Nanobody replacements at the surface of ribosomal protein bS6

Target, small ribosomal subunit protein bS6 from Spirochaeta thermophila: MTSLAISLKMVRQAEKRRKTVRTYELVCVFRSEQELYAQGKQKTVEVLSKHEAQIQKEEDMGERQLAYQIKKQTRGHYYVWVFNAKPEIISKLEHDLKYIPEVLRFLVTRVDTK

Starting nanobody (VHH): EVQLQASGGGFVQPGGSLRLSCAASGSTDSVFAIGWFRQAPGKEREFVSAIRAFGSGRSYYADSVKGRFTISRDNSKNTVYLQMNSLRAEDTATYYCAPIYLGPRGLEYDYWGQGTQVTVSS

Predicted complex (target, then binder):
Amino acid sequence: MTSLAISLKMVRQAEKRRKTVRTYELVCVFRSEQELYAQGKQKTVEVLSKHEAQIQKEEDMGERQLAYQIKKQTRGHYYVWVFNAKPEIISKLEHDLKYIPEVLRFLVTRVDTK
Amino acid sequence: EVQLQASGGGFVQPGGSLRLSCAASGSTDSVFAIGWFRQAPGKEREFVSAIRAFGSGRSYYADSVKGRFTISRDNSKNTVYLQMNSLRAEDTATYYCAPIYLGPRGLEYDYWGQGTQVTVSS
């Protein structure tokens, strides 16, 4: 199976003007057990707040089957946030999310306005 | 397990249009996105476009096709379409559709199956 990670780099790029606020989307896959899902979601909101990300939208995508096991889980709870933030905080946000045990996977992409 | 079948290729003049279809069978519950990729002879396979398999279906495009190609999804037919407008000679390639999964190192894809040939020539 060939990784797509390099080709999606084209969607997410660091902006030259780091002071300009941009719109981003965060997709998270949480542990699906109700208490762990709630804890993972809360911790993720705290990370967003810590980095002054301004949430614009959120959508609960529900529990879905995983293509393969992640931390011995076959299902995960998908959740989406759209938020505004300075590009410089994105790598910091990703580093913090990596260490939330209830987050099985995440993906941050920039939302194009035009 | 999902199976994807690409179709709709053909011959077209520069500036012309084609619509490709990617029909899905099986479950897409584990699929993050369905993507289009292309490969011309002697070139590396490259990403073209993708549409997320859940929710309202956010779309992604390679810079080389933005504004010319539009990806869409018809859930009632389990089919993803790629509308290709303003075609150029450099769009000539075999086009493949594949499921994209969210893996430990980011998005991963499988390029199983036959592609559909698009040839743009005057």

The site spans target strands bearing hydrophobic V27, M61, Y78, V80 and L107 and charged E25, E59, R64 and R105, along with loop residues A67 and Y68. Numbering runs sequentially along each chain rather than by an antibody scheme, and residues belong to the nanobody unless marked as the target's. Every structure here, and every gain, loss or tie, is a computed estimate rather than a measurement. Each mutant is built on and compared with the current lead, initially the starting nanobody.

What does D29T/L102Q/P104Y do across CDR1 and CDR3?

Result: A large predicted loss. In the lead, D29 hydrogen-bonds to target R64 and Q65, L102 rests against target R105, and P104 meets target Y68 and R105. The mutant cannot be placed reliably, and no single replacement can be blamed.

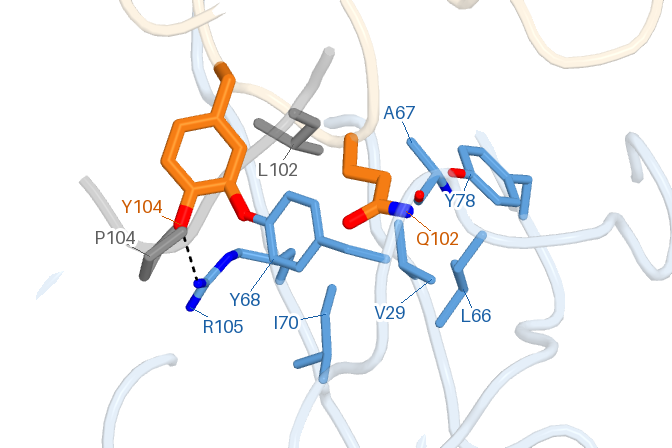
L102Q and P104Y near target Y68 and R105, with old side chains gray, new ones orange and target residues blue. Throughout, dashed lines are the polar contacts of just the one model drawn; the description keeps to bonds found in a majority of the models.

How does S30W/R58L/L102I fare, with a replacement in each CDR?

Result: It is expected to reduce affinity sharply. R58 forms a salt bridge with target E25 and hydrogen bonds to target T109 and R110, whereas leucine only grazes that glutamate. W30 keeps serine's contact with target A67 but loses target Q65. I102 reaches target V27 and framework Y60 bonds to target E25, apparently too little compensation.

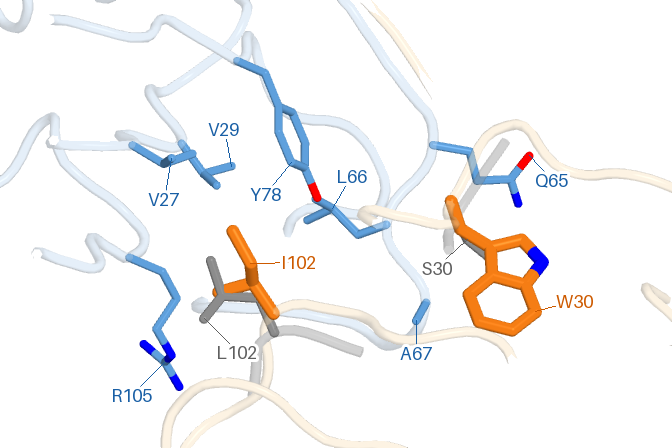
L102I and S30W beside target V27, Q65, A67 and R105.

What about S30W/R52T, in CDR1 and CDR2?

Result: This is a much poorer predicted binder. S30 lies against target Q65 and A67, and R52 pairs with target E25. Threonine cannot supply that salt bridge, but with no dependable model of the complex, the cause stays open.

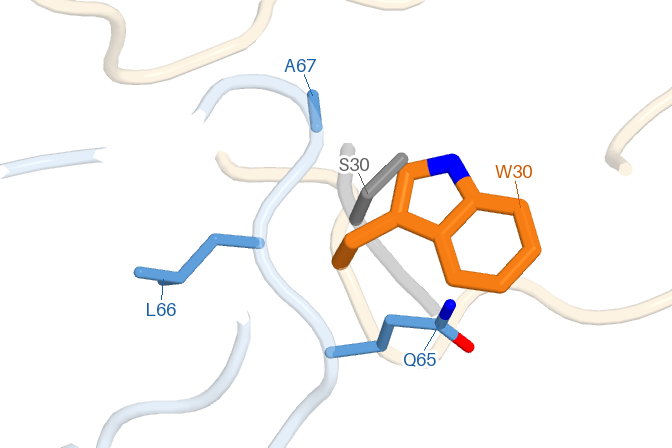
S30W near target Q65, L66 and A67.

How does R58F/L102Q compare?

Result: It is predicted to destabilize the complex severely, and no clear binding mode emerges. Phenylalanine cannot reproduce R58's polar bonds, while glutamine puts an amide where leucine leans on target R105. Either could be responsible.

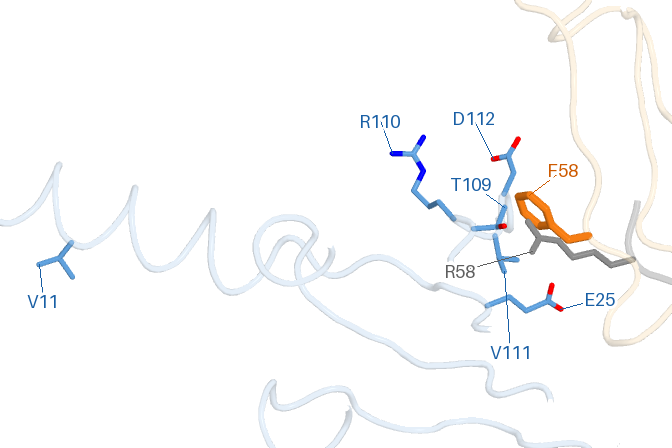
R58F near target E25, T109 and R110.

What does T28Q do in CDR1?

Result: Predicted affinity is essentially unchanged, and the lead stays. Both residues hydrogen-bond to target R64 through their backbone, which probably explains why the side chain matters little.

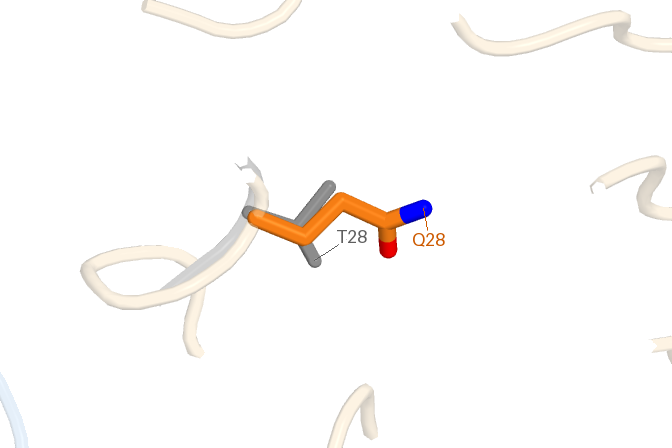
T28Q, with no target residue close enough to be drawn.

What happens with R52T/R58L/L102I, in CDR2 and CDR3?

Result: It is expected to enhance affinity and becomes the current lead. Both salt bridges to target E25 disappear and the nanobody shifts. T52 now meets target M61, L58 lies against target E25 and V80, and I102 adds target V29 and Y78 to its contact with target R105. Y60 hydrogen-bonds to target E25 and F32 gains target Y78, although D29 and V31 give up some contacts.

Closer hydrophobic packing plausibly outweighs the lost charge pairs. Each of these replacements has also appeared in a losing mutant, so the benefit seems to depend on the combination.

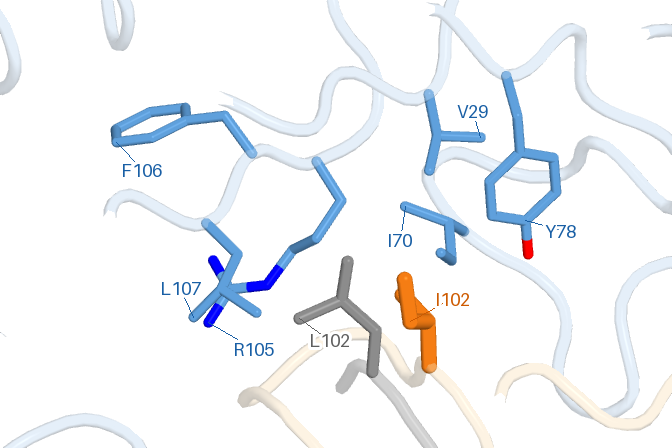
L102I among target V29, Y78, R105 and L107.

What is the effect of Y101R/G106S/Y109T in CDR3?

Result: A steep predicted loss, with no trustworthy placement on the target. Y101 lies against target A67 and Y68, while G106 only brushes target R105 and Y109 has no consistent partner. Losing the Y101 ring is a likely cause, though replacing glycine could also strain the loop.

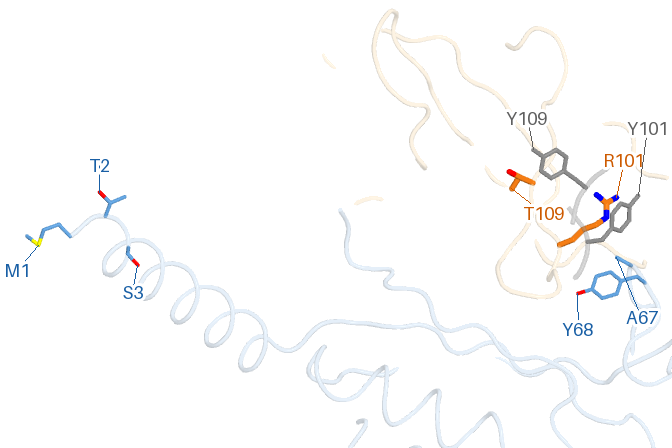
Y101R and Y109T with target S3, A67 and Y68.

How does R105S, also in CDR3, fare?

Result: The prediction is about level, so it is not kept. Arginine and serine alike merely skim the target's own R105, suggesting that this position contributes little. An added contact between L58 and target M61 brings no evident benefit.

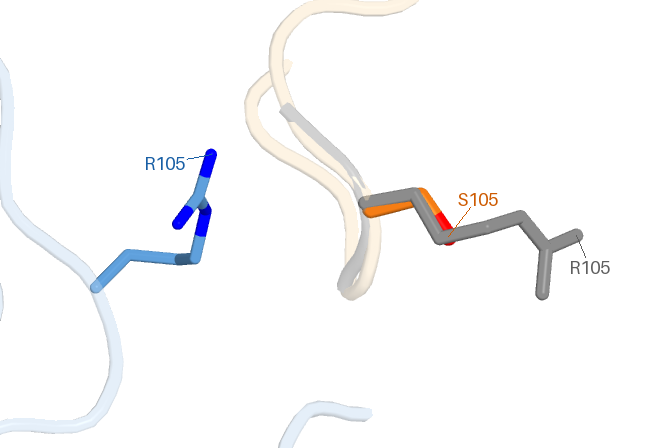
The nanobody's R105S beside target R105.

What does I100L do in the same loop?

Result: This is a better predicted binder and takes over as lead. Neither side chain touches the target consistently, so the effect is probably indirect, through loop shape. Nearby I102 trades target V29 and Y78 for target V27 and L107, P104 gains target R105, and E108 leaves target Y68.

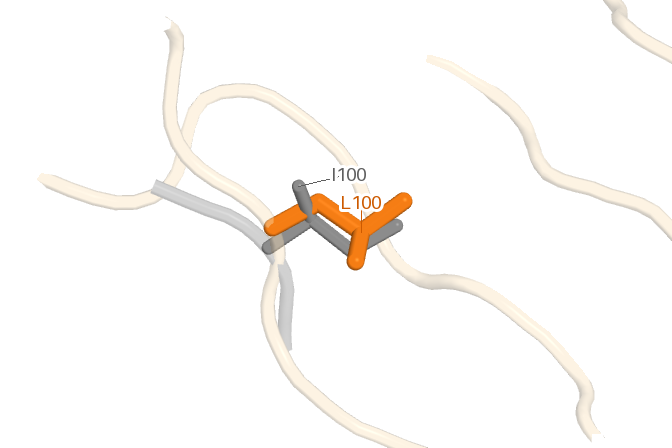
I100L, with no target residue near enough to be drawn.

How does the CDR3 mutant I102L/P104R/G106T compare?

Result: It is expected to reduce affinity greatly, and its position on the target is uncertain. In the lead, I102 sits against target V27, R105 and L107, P104 touches target R105, and G106 grazes target L107. An arginine at 104 might be repelled by the target's arginine, but the replacements cannot be separated.

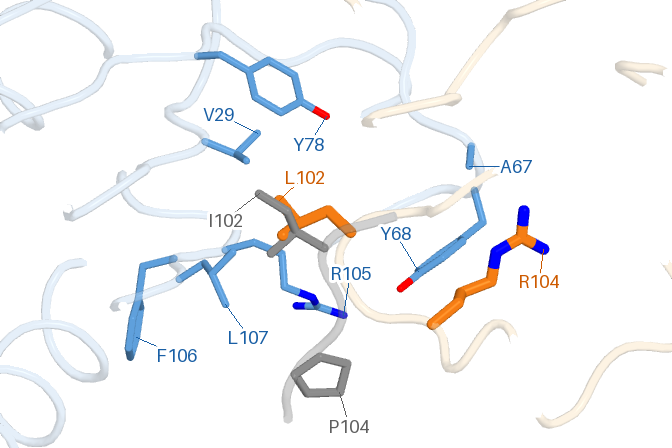
I102L and P104R laid onto the earlier design's pose, near target Y68, R105 and L107.

What comes of S30W/P104A, in CDR1 and CDR3?

Result: It is predicted to stabilize the complex and is carried forward. W30 covers target Q65 and A67, as serine did, but offers more surface. A104 only brushes target Y68 and R105, and T28 loses its backbone bond to target R64. The contacts do not settle which replacement helps. S30W also appears in earlier losing mutants, so its surroundings seem to matter.

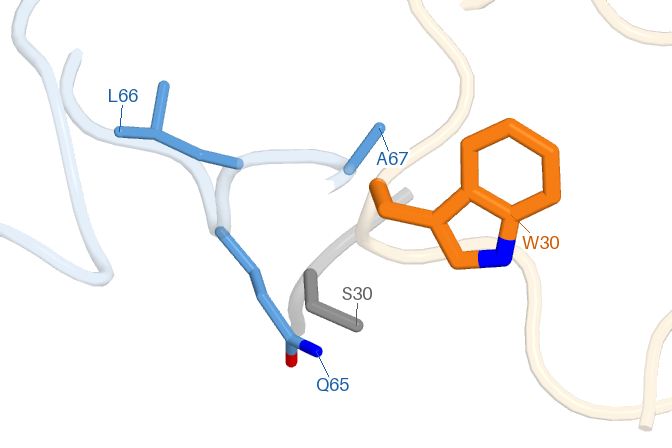
S30W against target Q65, L66 and A67.

What about D29E/F54S, in CDR1 and CDR2?

Result: A large predicted loss. E29 keeps the backbone bond to target R64 and adds contact with target Q65 and a salt bridge to target R75. S54 hydrogen-bonds to target R64, but the phenyl ring's packing against target M61, R64 and Y78 is gone, and T52 loses target M61. The new polar bonds apparently cannot make up for uncovering this hydrophobic patch.

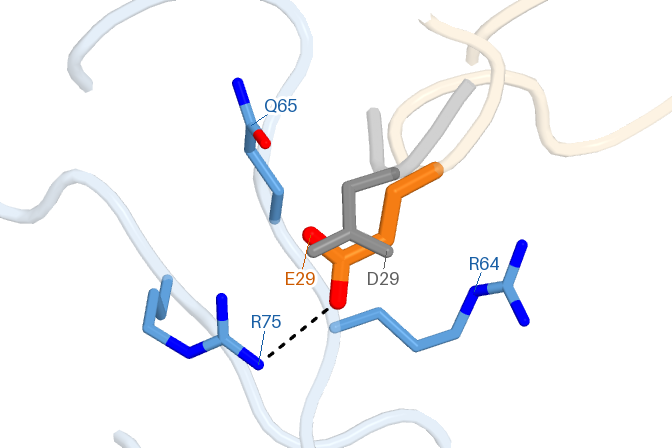
D29E with target R64, Q65 and R75.

How does R105W/L107I fare in CDR3?

Result: It is a far poorer predicted binder, with no well-defined complex. The nanobody's R105 has no lasting contact, while its L107 rests against target L107. Tryptophan's bulk or isoleucine's different branching may disturb the loop's fit.

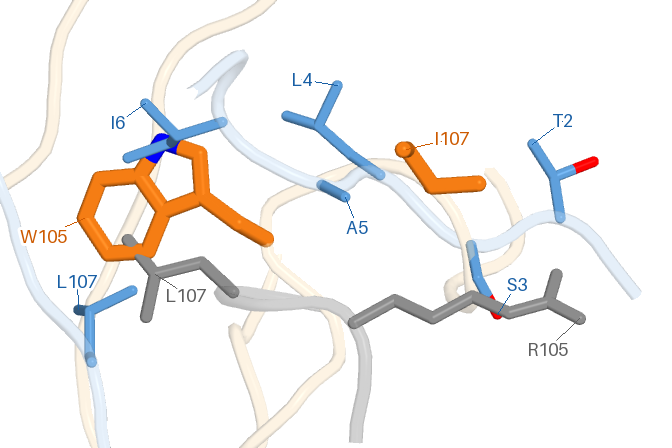
L107I and R105W laid onto the earlier design's pose, near target L4, I6 and L107.

What does F32D/Y109M/D110Q do in CDR1 and CDR3?

Result: It is expected to reduce affinity. F32 nestles against target V27, M61 and Y78. Aspartate retains only the tyrosine, hydrogen-bonding to it, and forms a salt bridge with target R64. M109 gains contact with target L4, and position 110 stays unengaged. Meanwhile T52 loses target M61 and S56 its hydrogen bonds to target E59. A charge probably suits this largely nonpolar spot less well than a ring.

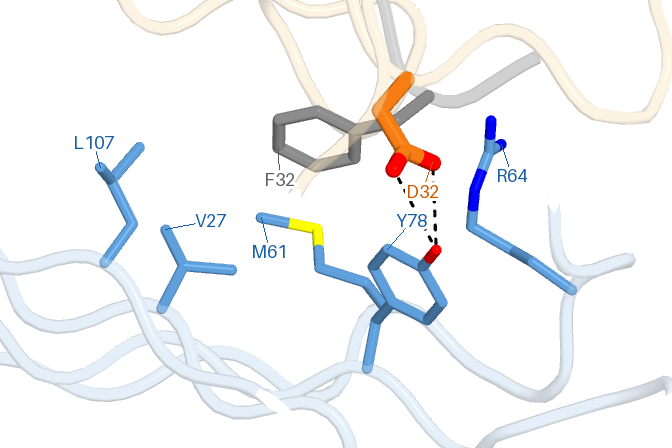
F32D among target V27, M61, R64 and Y78.

How does Y101D/Y109L compare, within CDR3?

Result: It is predicted to destabilize the complex strongly, leaving no reliable binding mode. Y109 has no regular target partner, so suspicion falls on position 101, where a short, charged aspartate could hardly cover target A67 and Y68 as tyrosine does.

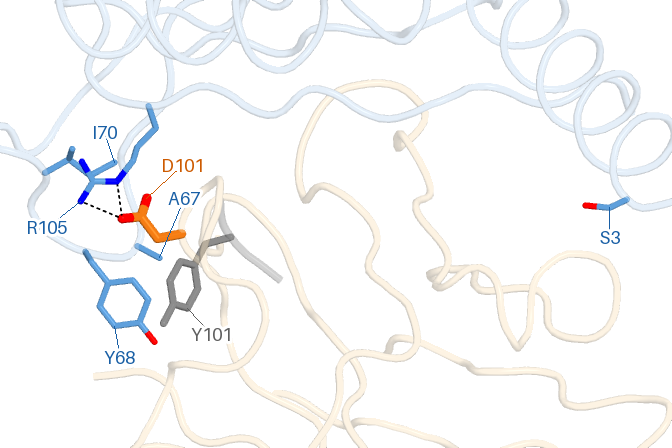
Y101D near target A67, Y68 and R105.

What happens with S56N/Y101G/D110M, in CDR2 and CDR3?

Result: Predicted affinity falls far, and the complex cannot be modelled with confidence. S56 hydrogen-bonds to target E59 through both backbone and side chain, an arrangement asparagine may not fit. Glycine removes the ring that meets target A67 and Y68, while D110 has no steady contact to lose.

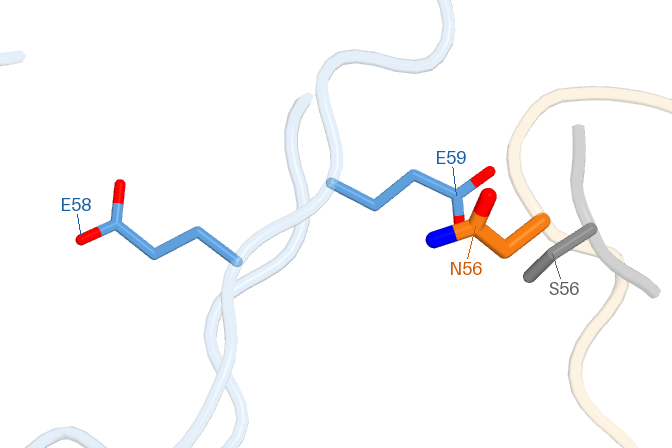
S56N laid onto the earlier design's pose, beside target E58 and E59.

The best design overall carries S30W/R52T/R58L/I100L/L102I/P104A. It is a far better predicted binder than the start, and its interface is modelled with confidence.

Final nanobody: EVQLQASGGGFVQPGGSLRLSCAASGSTDWVFAIGWFRQAPGKEREFVSAITAFGSGLSYYADSVKGRFTISRDNSKNTVYLQMNSLRAEDTATYYCAPLYIGARGLEYDYWGQGTQVTVSS

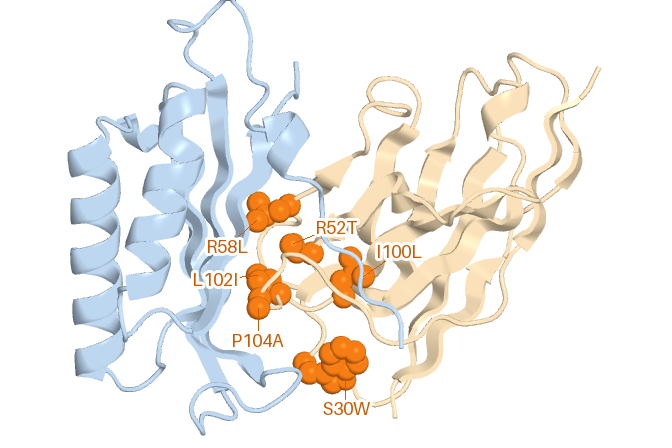
The whole final complex, with the target pale blue, the nanobody pale orange and side chains that differ from the start as orange spheres.

What does this target want from a binder?

The predictions favor hydrophobic cover for its strands: aromatic F32 and F54 over target M61 and Y78, and aliphatic I102 and L107 around target V27 and L107. Uncharged T52 and L58 are favored over the arginines when introduced together with I102, and leucine at 100 seems to support CDR3 indirectly. Along the target's loop, the preferred design has rings at W30 and Y101, with small A104 nearby. Polar contacts complete the interface: the D29 backbone with target R64, S56 with target E59, Y60 with target E25, and framework K66 with target D112.

The predictions discourage swapping the rings at 32, 54 or 101 for small or charged residues, even where new polar bonds form. They also disfavor glutamine at 102, bulky residues at 104 and replacing G106. These warnings all come from combined replacements, so none is established for one position alone.